The target was a DUF2017 domain-containing protein from Corynebacterium bovis. Its site was largely helical, with charged and polar residues lying between two hydrophobic patches.

Target sequence: MKPWTRKSGIMRGTRFQTVLEPLEREMLGDSAATISDHLMERVRTAPKDELSELTGMTPGHAEPPADPGLARLLPSFFREGDEEVEGEAALTRQLTETDIIREKLRNLRLIGDRLGPDGSVAVTLGPEEARVWLGAVNDVRNYHAAQLDRFREELGPDSEQVQAADNYLEWLGFHQDSLLTAMMGELP

Starting sequence of the 65-residue minibinder: MSDLDVSAKDYVEVQALVDMIADRPKGSPFHEGLVKVLASGEIFKEIAELLDDLPEEIKEEIRNA

Folding the sequences together gives this model.
């Protein structure tokens, strides 16, 4: 696995570069596509009203997702400890979740756009793209971690599927940390 | 609630920052640097208060930064 490296030239802006090995490219691409599909399905299954869409509102679900991966990406909005907050959380979710999902889809699309055909892929990002990539990888990591806890209970820790998922999570952590290191530029 | 003032882009950016802060040891360079980025904007601080799964000690750290 190769880290991200920071490149700066006298005549060029800052760039961040890495090379994804064939398996890393395949797994990250598949993850981004799978999560995107689940997010799009959640938008598609939300109630629709042509009049609401004409006013610029995109109604969403009132309840959190049942799927643990999606629930991790789309948490509740309000602090506990006050009066009845559940009604406000549901309304806020209905009013905001679709736009939040669309932004996450935009971020995940950067990953898909940068992955080429089969084999190793060189990736080069500008500073804004690096922030987008970092956020997208964060979503992939958190989604996968939430699903892995369920897999451990169902399949046991010795299954090849659980071990492969653990290895992928470790790589995602490395990938995210190496990008943070390159972006901050000053720490070992 | 006045959280309609918050853009989806800002919300998603803050959510990622908060997650990355929570995943790193307190006192580590990443933790400290990410907290400073989050504390740099009033909108970012406001969004962080809305996140239900953020530990209170991290919320306090952001408030005081």
């Amino acid at each position: 696995m190769k880290p991200w490296t920071r490149k700066s030239g006298i005549m060029r802006g800052t760039r961040f570069q890495t090379v994804l090995e064939p398996l890393e490219r395949e797994m990250l691409g598949d993850s981004a596509a799978t999560i995107s599909d689940h997010l799009m399905e959640r938008v598609r299954t939300a109630p629709k009203d042509e009049l609401s869409e004409l006013t610029g509102m995109t109604p969403g679900h009132a309840e959190p997702p049942a799927d643990p991966g999606l629930a991790r990406l789309l948490p509740s909005f309000f602090r506990e400890g006050d009066e009845e907050v559940e009604g406000e959380a549901a309304l806020t979710r209905q009013l905001t979740e679709t736009d939040i999902i669309r932004e996450k889809l935009r971020n995940l699309r950067l990953i898909g756009d940068r992955l080429g055909p089969d084999g190793s892929v060189a990736v080069t990002l500008g500073p804004e793209e690096a922030r987008v990539w970092l956020g997208a990888v964060n979503d992939v990591r958190n989604y996968h971690a939430a699903q892995l806890d369920r897999f451990r209970e169902e399949l046991g820790p010795d299954s090849e599927q659980v071990q492969a998922a653990d290895n992928y999570l470790e790589w995602l952590g490395f990938h995210q940390d190496s990008l943070l290191t390159a972006m901050m530029g000053e720490l070992p | 609630m006045s959280d309609l003032d918050v853009s989806a882009k800002d919300y998603v950016e803050v959510q990622a920052l908060v997650d990355m802060i929570a995943d790193r040891p307190k006192g580590s360079p990443f933790h400290e640097g990410l907290v400073k980025v989050l504390a740099s904007g009033e909108i970012f601080k406001e969004i962080a208060e809305l996140l239900d799964d953020l530990p209170e000690e991290i919320k306090e750290e952001i408030r005081n930064a």

Every structure and outcome below was computed, and none was measured in a laboratory. Each trial was compared with the parent, the best design up to that point. All target residues discussed are numbered above 65, so lower numbers belong to the binder.

## Trial 1: M1Y

The predicted verdict on M1Y was steady binding. Met1, in the binder's terminal loop, had only grazed target Glu88, whereas tyrosine lay against Phe77 and Thr96. The added contact brought no evident benefit, and the parent stayed.

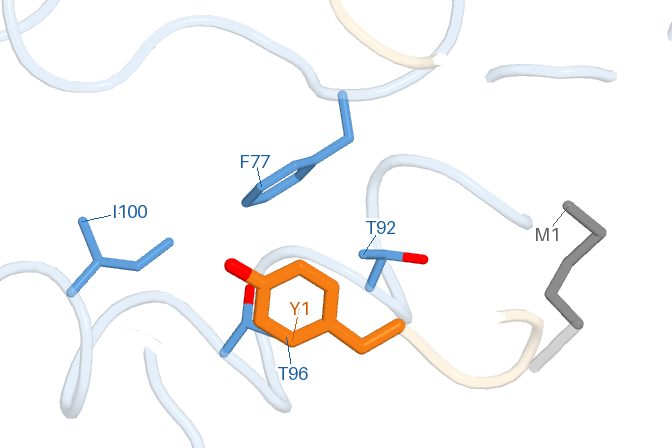
M1Y near target Phe77 and Thr96, with the old binder overlaid on the new pose, the old side chain gray, the new orange and target residues blue. Dashes in these pictures mark polar contacts in a single prediction; the discussion ignores those that don't recur across predictions.

## Trial 2: V12L/D23E

Next to the parent, V12L/D23E was predicted to bind worse. In helix 1, Val12 had nestled against target Ile100, Glu103 and Lys104, while Asp23 formed a salt bridge with Arg141. The variant could not be placed reliably and was dropped. Either longer side chain may have fitted poorly.

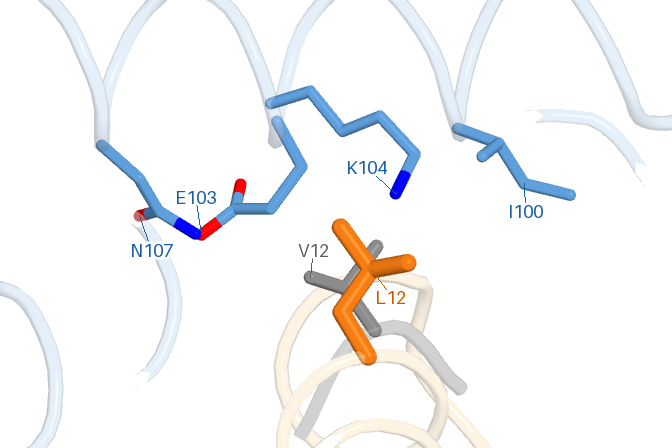
V12L beside target Ile100, Glu103 and Lys104.

## Trial 3: V12R

With V12R, modelled binding weakened sharply. No dependable pose emerged, but long, charged arginine plausibly could not fit where compact valine had met target Ile100 and the positively charged Lys104. Val12 was retained.

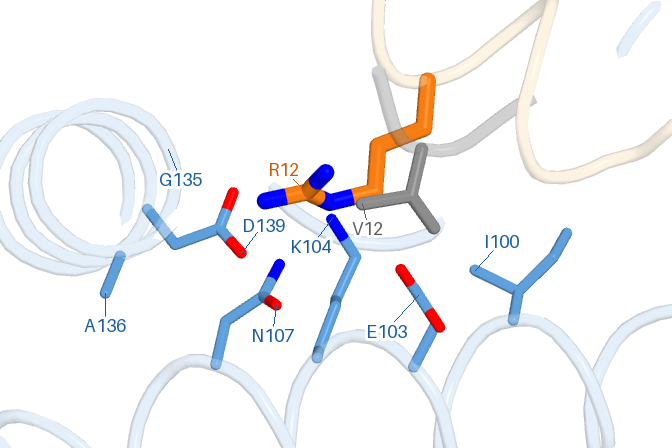
V12R among target Ile100, Glu103, Lys104 and Asp139.

## Trial 4: L34P/E49Q

Predicted affinity declined with L34P/E49Q. Leu34 in helix 2 had brushed target Leu180 and Met184, and Glu49 in helix 3 had no lasting contact. The variant's pose was uncertain, and it was set aside. Proline may have disrupted its helix, although neither mutation was tested alone.

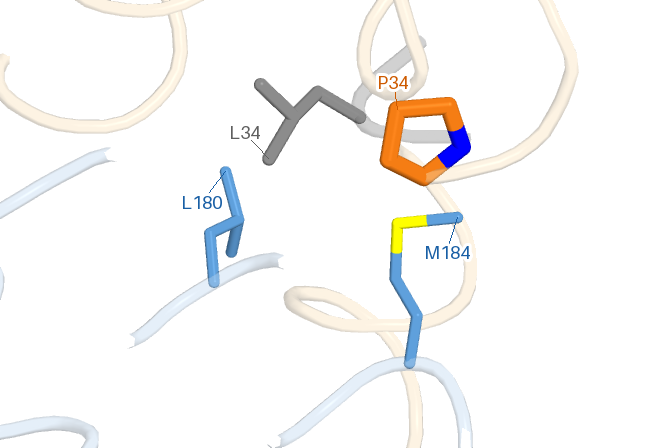
L34P near target Leu180 and Met184.

## Trial 5: Q15L

Q15L matched the parent in the computed ranking. Gln15 in helix 1 had hydrogen-bonded to target Lys104 and the backbone of Leu73, whereas leucine rested on Pro75. Nonpolar contact may have offset the lost bonds. Glutamine stayed.

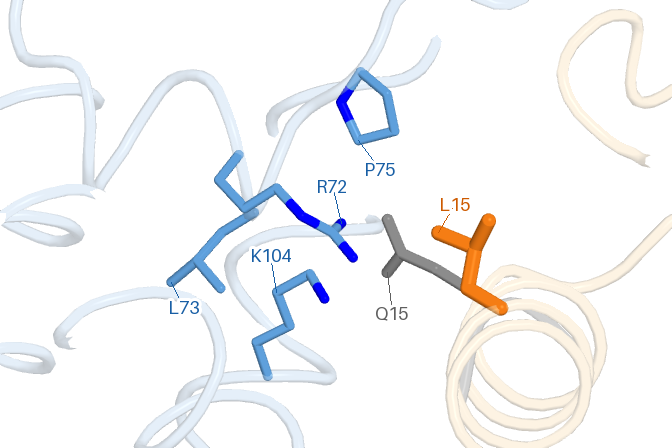
Q15L beside target Leu73, Pro75 and Lys104.

## Trial 6: F30L/D52P

Swapping in F30L/D52P gave a stronger predicted binder. Phe30 in helix 2 had covered target Leu180, Thr181 and Met184, while the smaller leucine met Asp177 and Leu180. Loop residue 52 touched target Phe78 before and after. Elsewhere, Ala16 gained contact with target Asn138, and Leu34 with Leu180.

Leucine may have let the helices settle, or proline may have suited an aromatic neighbor better than charged aspartate did. Their effects were not separated, and both were carried forward.

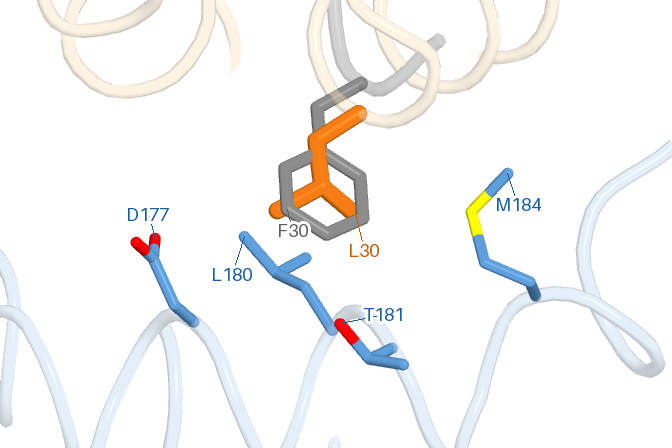
F30L near target Asp177, Leu180, Thr181 and Met184.

## Trial 7: D23Q

For D23Q, the computed verdict was little change. The salt bridge from helix 1 to target Arg141 gave way to hydrogen bonds with Arg141 and Asn142, apparently an even exchange. Asp23 remained.

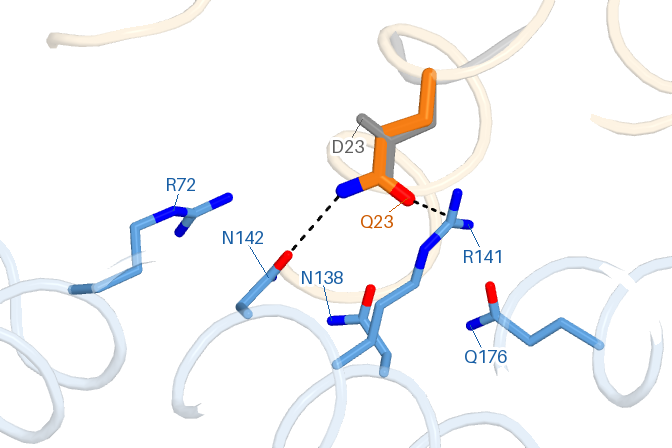
D23Q beside target Arg141 and Asn142.

## Trial 8: M1I/R24W

Compared with the parent, M1I/R24W was expected to bind less well. In this parent Met1 lay on target Phe77 and Thr96, contacts that isoleucine lost. Loop residue Arg24, although near the like-charged target Arg141, had hydrogen-bonded to Gln176 and formed a salt bridge with Asp177.

Tryptophan touched both partners and hydrogen-bonded to Asp177, but offered no charge. Leu50 gained contact with target Phe78, while Met20 lost Leu180 and Leu30 lost Asp177. Either mutation could have been responsible, and neither was kept.

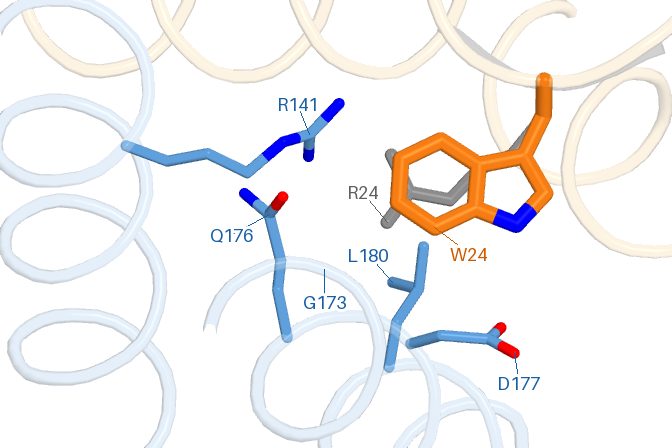
R24W near target Arg141, Gln176 and Asp177.

## Trial 9: K9R

With K9R, predicted binding held steady. Lys9 in helix 1 already leaned on target Glu103 and paired with Glu128. Arginine added a salt bridge to Glu103 but approached target Arg106, so repulsion may have cancelled the gain. Lysine stayed.

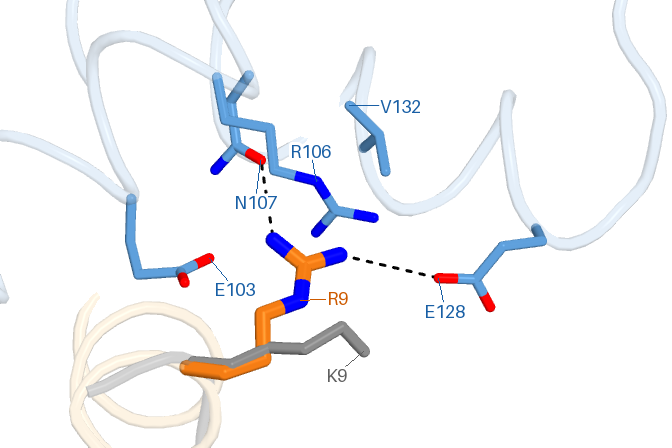
K9R among target Glu103, Arg106 and Glu128.

## Trial 10: A8G/A16G

Computed affinity fell with A8G/A16G. Ala8 had fitted against target Asp99 and Ile100, and Ala16 against Asn138, whereas the glycines made only glancing contact. Removing the methyl groups probably cost packing, stability in helix 1, or both. The alanines were retained.

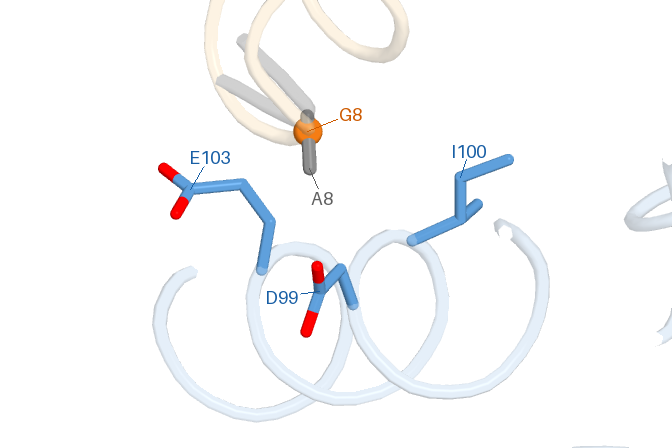
A8G beside target Asp99, Ile100 and Glu103.

## Trial 11: L38V

L38V far outperformed the parent in predicted binding. Neither side chain at this helix 2 position made persistent contact with the target, so the contacts did not explain the gain. An effect on the binder's own packing was one possibility. The variant became the parent.

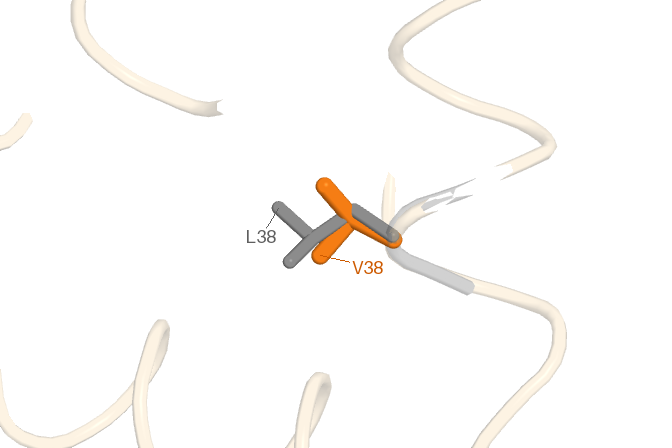
L38V, with no target residue close enough to be drawn.

## Trial 12: D23Q

Introducing D23Q into the new parent left an equally good predicted binder. Hydrogen bonds to target Arg141 and Asn142 again replaced the salt bridge. Asp19 also gained packing against target Asn138, while Met20 lost Gln176. The mutation was not adopted.

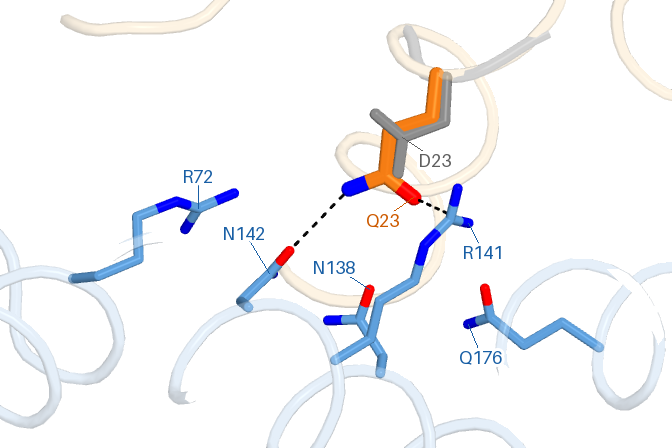
D23Q near target Asn138, Arg141, Asn142 and Gln176.

## Trial 13: L30N/L50M

The modelled verdict on L30N/L50M was unchanged binding. Leu30 had contacted target Asp177, Leu180 and Met184. Asparagine kept Leu180 and hydrogen-bonded to Thr181, while Arg24 gained contact with Leu180, perhaps compensating. Residue 50 in helix 3 only skimmed target Phe77 in either form. The parent stood.

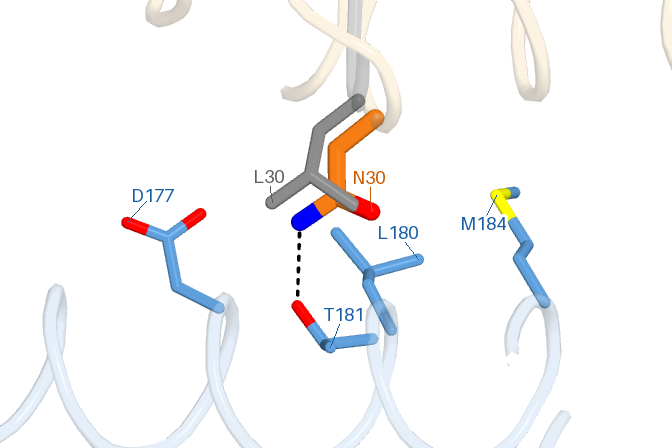
L30N beside target Leu180 and Thr181.

## Trial 14: D3I

Next to the parent, D3I was predicted to bind better. Loop residue Asp3 had lacked a stable partner, but isoleucine packed against target Phe77, and neighboring Leu4 gained contact with Leu95. A hydrophobic side chain probably helped anchor the loop on this nonpolar patch. D3I was carried forward.

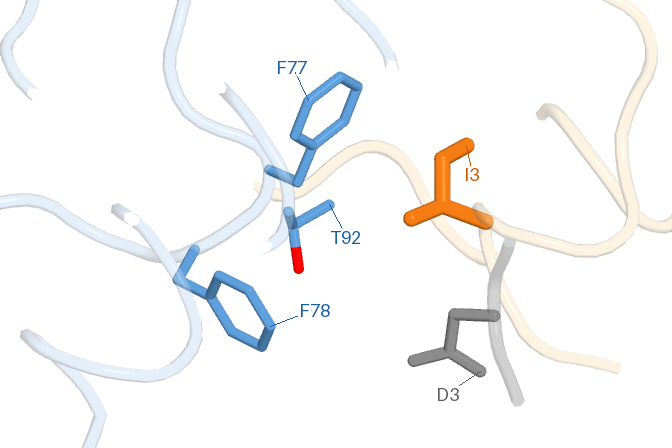
D3I near target Phe77, Phe78 and Thr92.

## Trial 15: E13D

With E13D, computed binding stayed level. Glu13 in helix 1 had scarcely reached target Arg131, and the shorter aspartate held no contact, suggesting that the interaction mattered little. Glutamate remained.

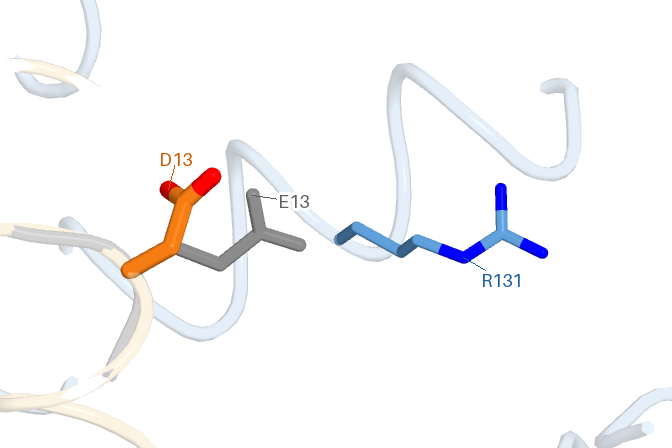
E13D near target Arg131.

## Trial 16: G33L

Predicted affinity with G33L showed no real departure from the parent. Gly33 in helix 2 had grazed target Met184, whereas leucine lay against Met184 and Leu187. Val37 also reached Leu187, but Leu34 lost Met184, possibly offsetting the gains. Glycine stayed.

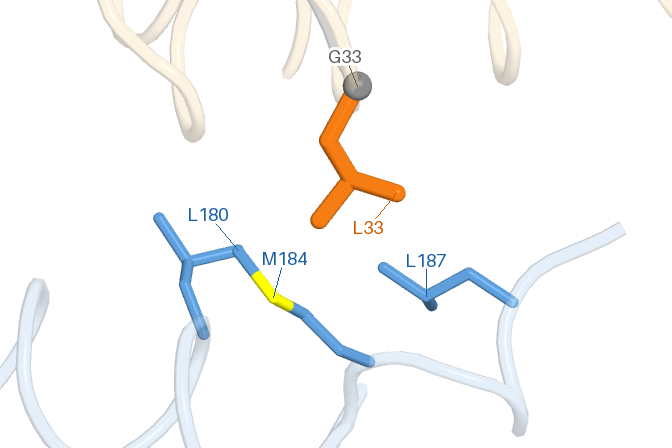
G33L beside target Met184 and Leu187.

## Trial 17: R24N

R24N ranked level with the parent in modelled binding. Asparagine gave up the bonds to target Gln176 and Asp177, but removed a positive charge near Arg141. Leu30 gained contact with target Met184 as Leu34 lost it, and Val37 reached Leu187 and Pro188. These changes may have balanced, and Arg24 was retained.

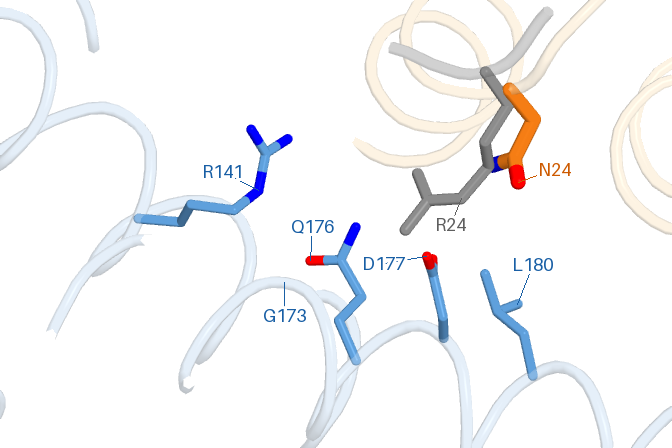
R24N near target Arg141, Gln176 and Asp177.

## Trial 18: M20L/G33M

Swapping in M20L/G33M left predicted binding about the same. Met20 in helix 1 had rested on target Leu134, Gln176 and Leu180, but leucine made only faint contacts. Met33 reached target Leu180, Met184 and Leu187, well beyond glycine's light touch. Asp19, Leu30 and Val37 gained packing, while Leu34 lost Met184. Gains may have masked a loss, and neither mutation was kept.

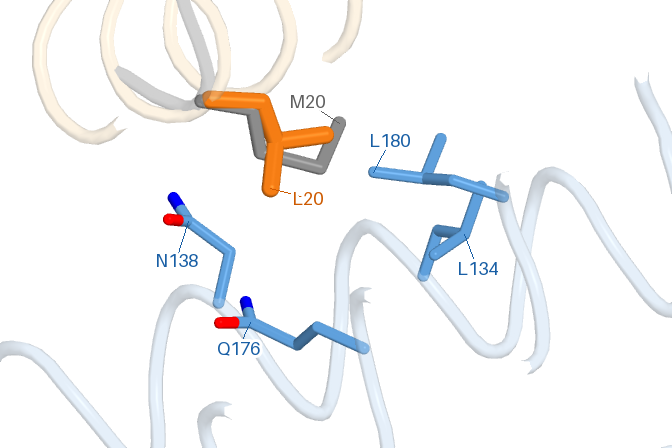
M20L among target Leu134, Asn138, Gln176 and Leu180.

## The resulting design

The best design, from trial 14, carried D3I/F30L/L38V/D52P. It ranked far above the start in predicted binding, and its interface was modelled with confidence.

Final sequence: MSILDVSAKDYVEVQALVDMIADRPKGSPLHEGLVKVVASGEIFKEIAELLPDLPEEIKEEIRNA

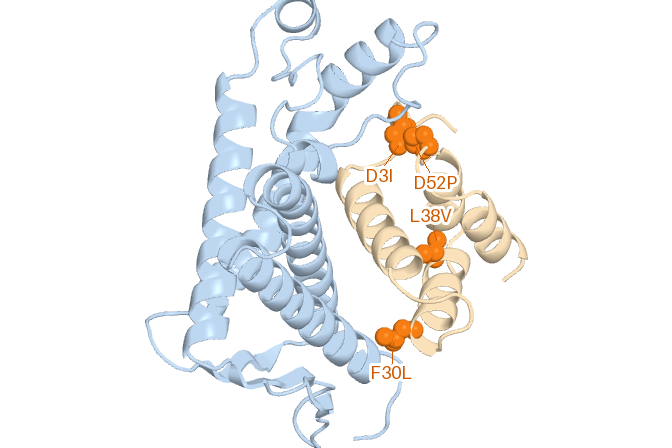
The final complex, with the target pale blue, the binder pale orange and side chains that differ from the start as orange spheres.

## What the target wanted

The predictions favored compact nonpolar side chains along helix 1: Ala8 and Val12 against target Ile100, and Ala16 against Asn138. Polar partners accompanied them, with Gln15 bonding to target Lys104, Asp19 to Arg72 and Asp23 to Arg141, although leucine at 15 and glutamine at 23 served about as well.

Hydrophobic contacts flanked this center. Ile3, Tyr11 and Pro52 gathered around target Phe77, while Met20, Leu30 and Leu34 covered Leu180. Extra bulk at 33 brought no clear benefit, and away from the interface, valine was strongly favored over leucine at 38.

The clearest thing to avoid was arginine at 12. The predictions also disfavored V12L/D23E, M1I/R24W and the variants that put proline or glycines into helices, although that evidence came only from paired mutations.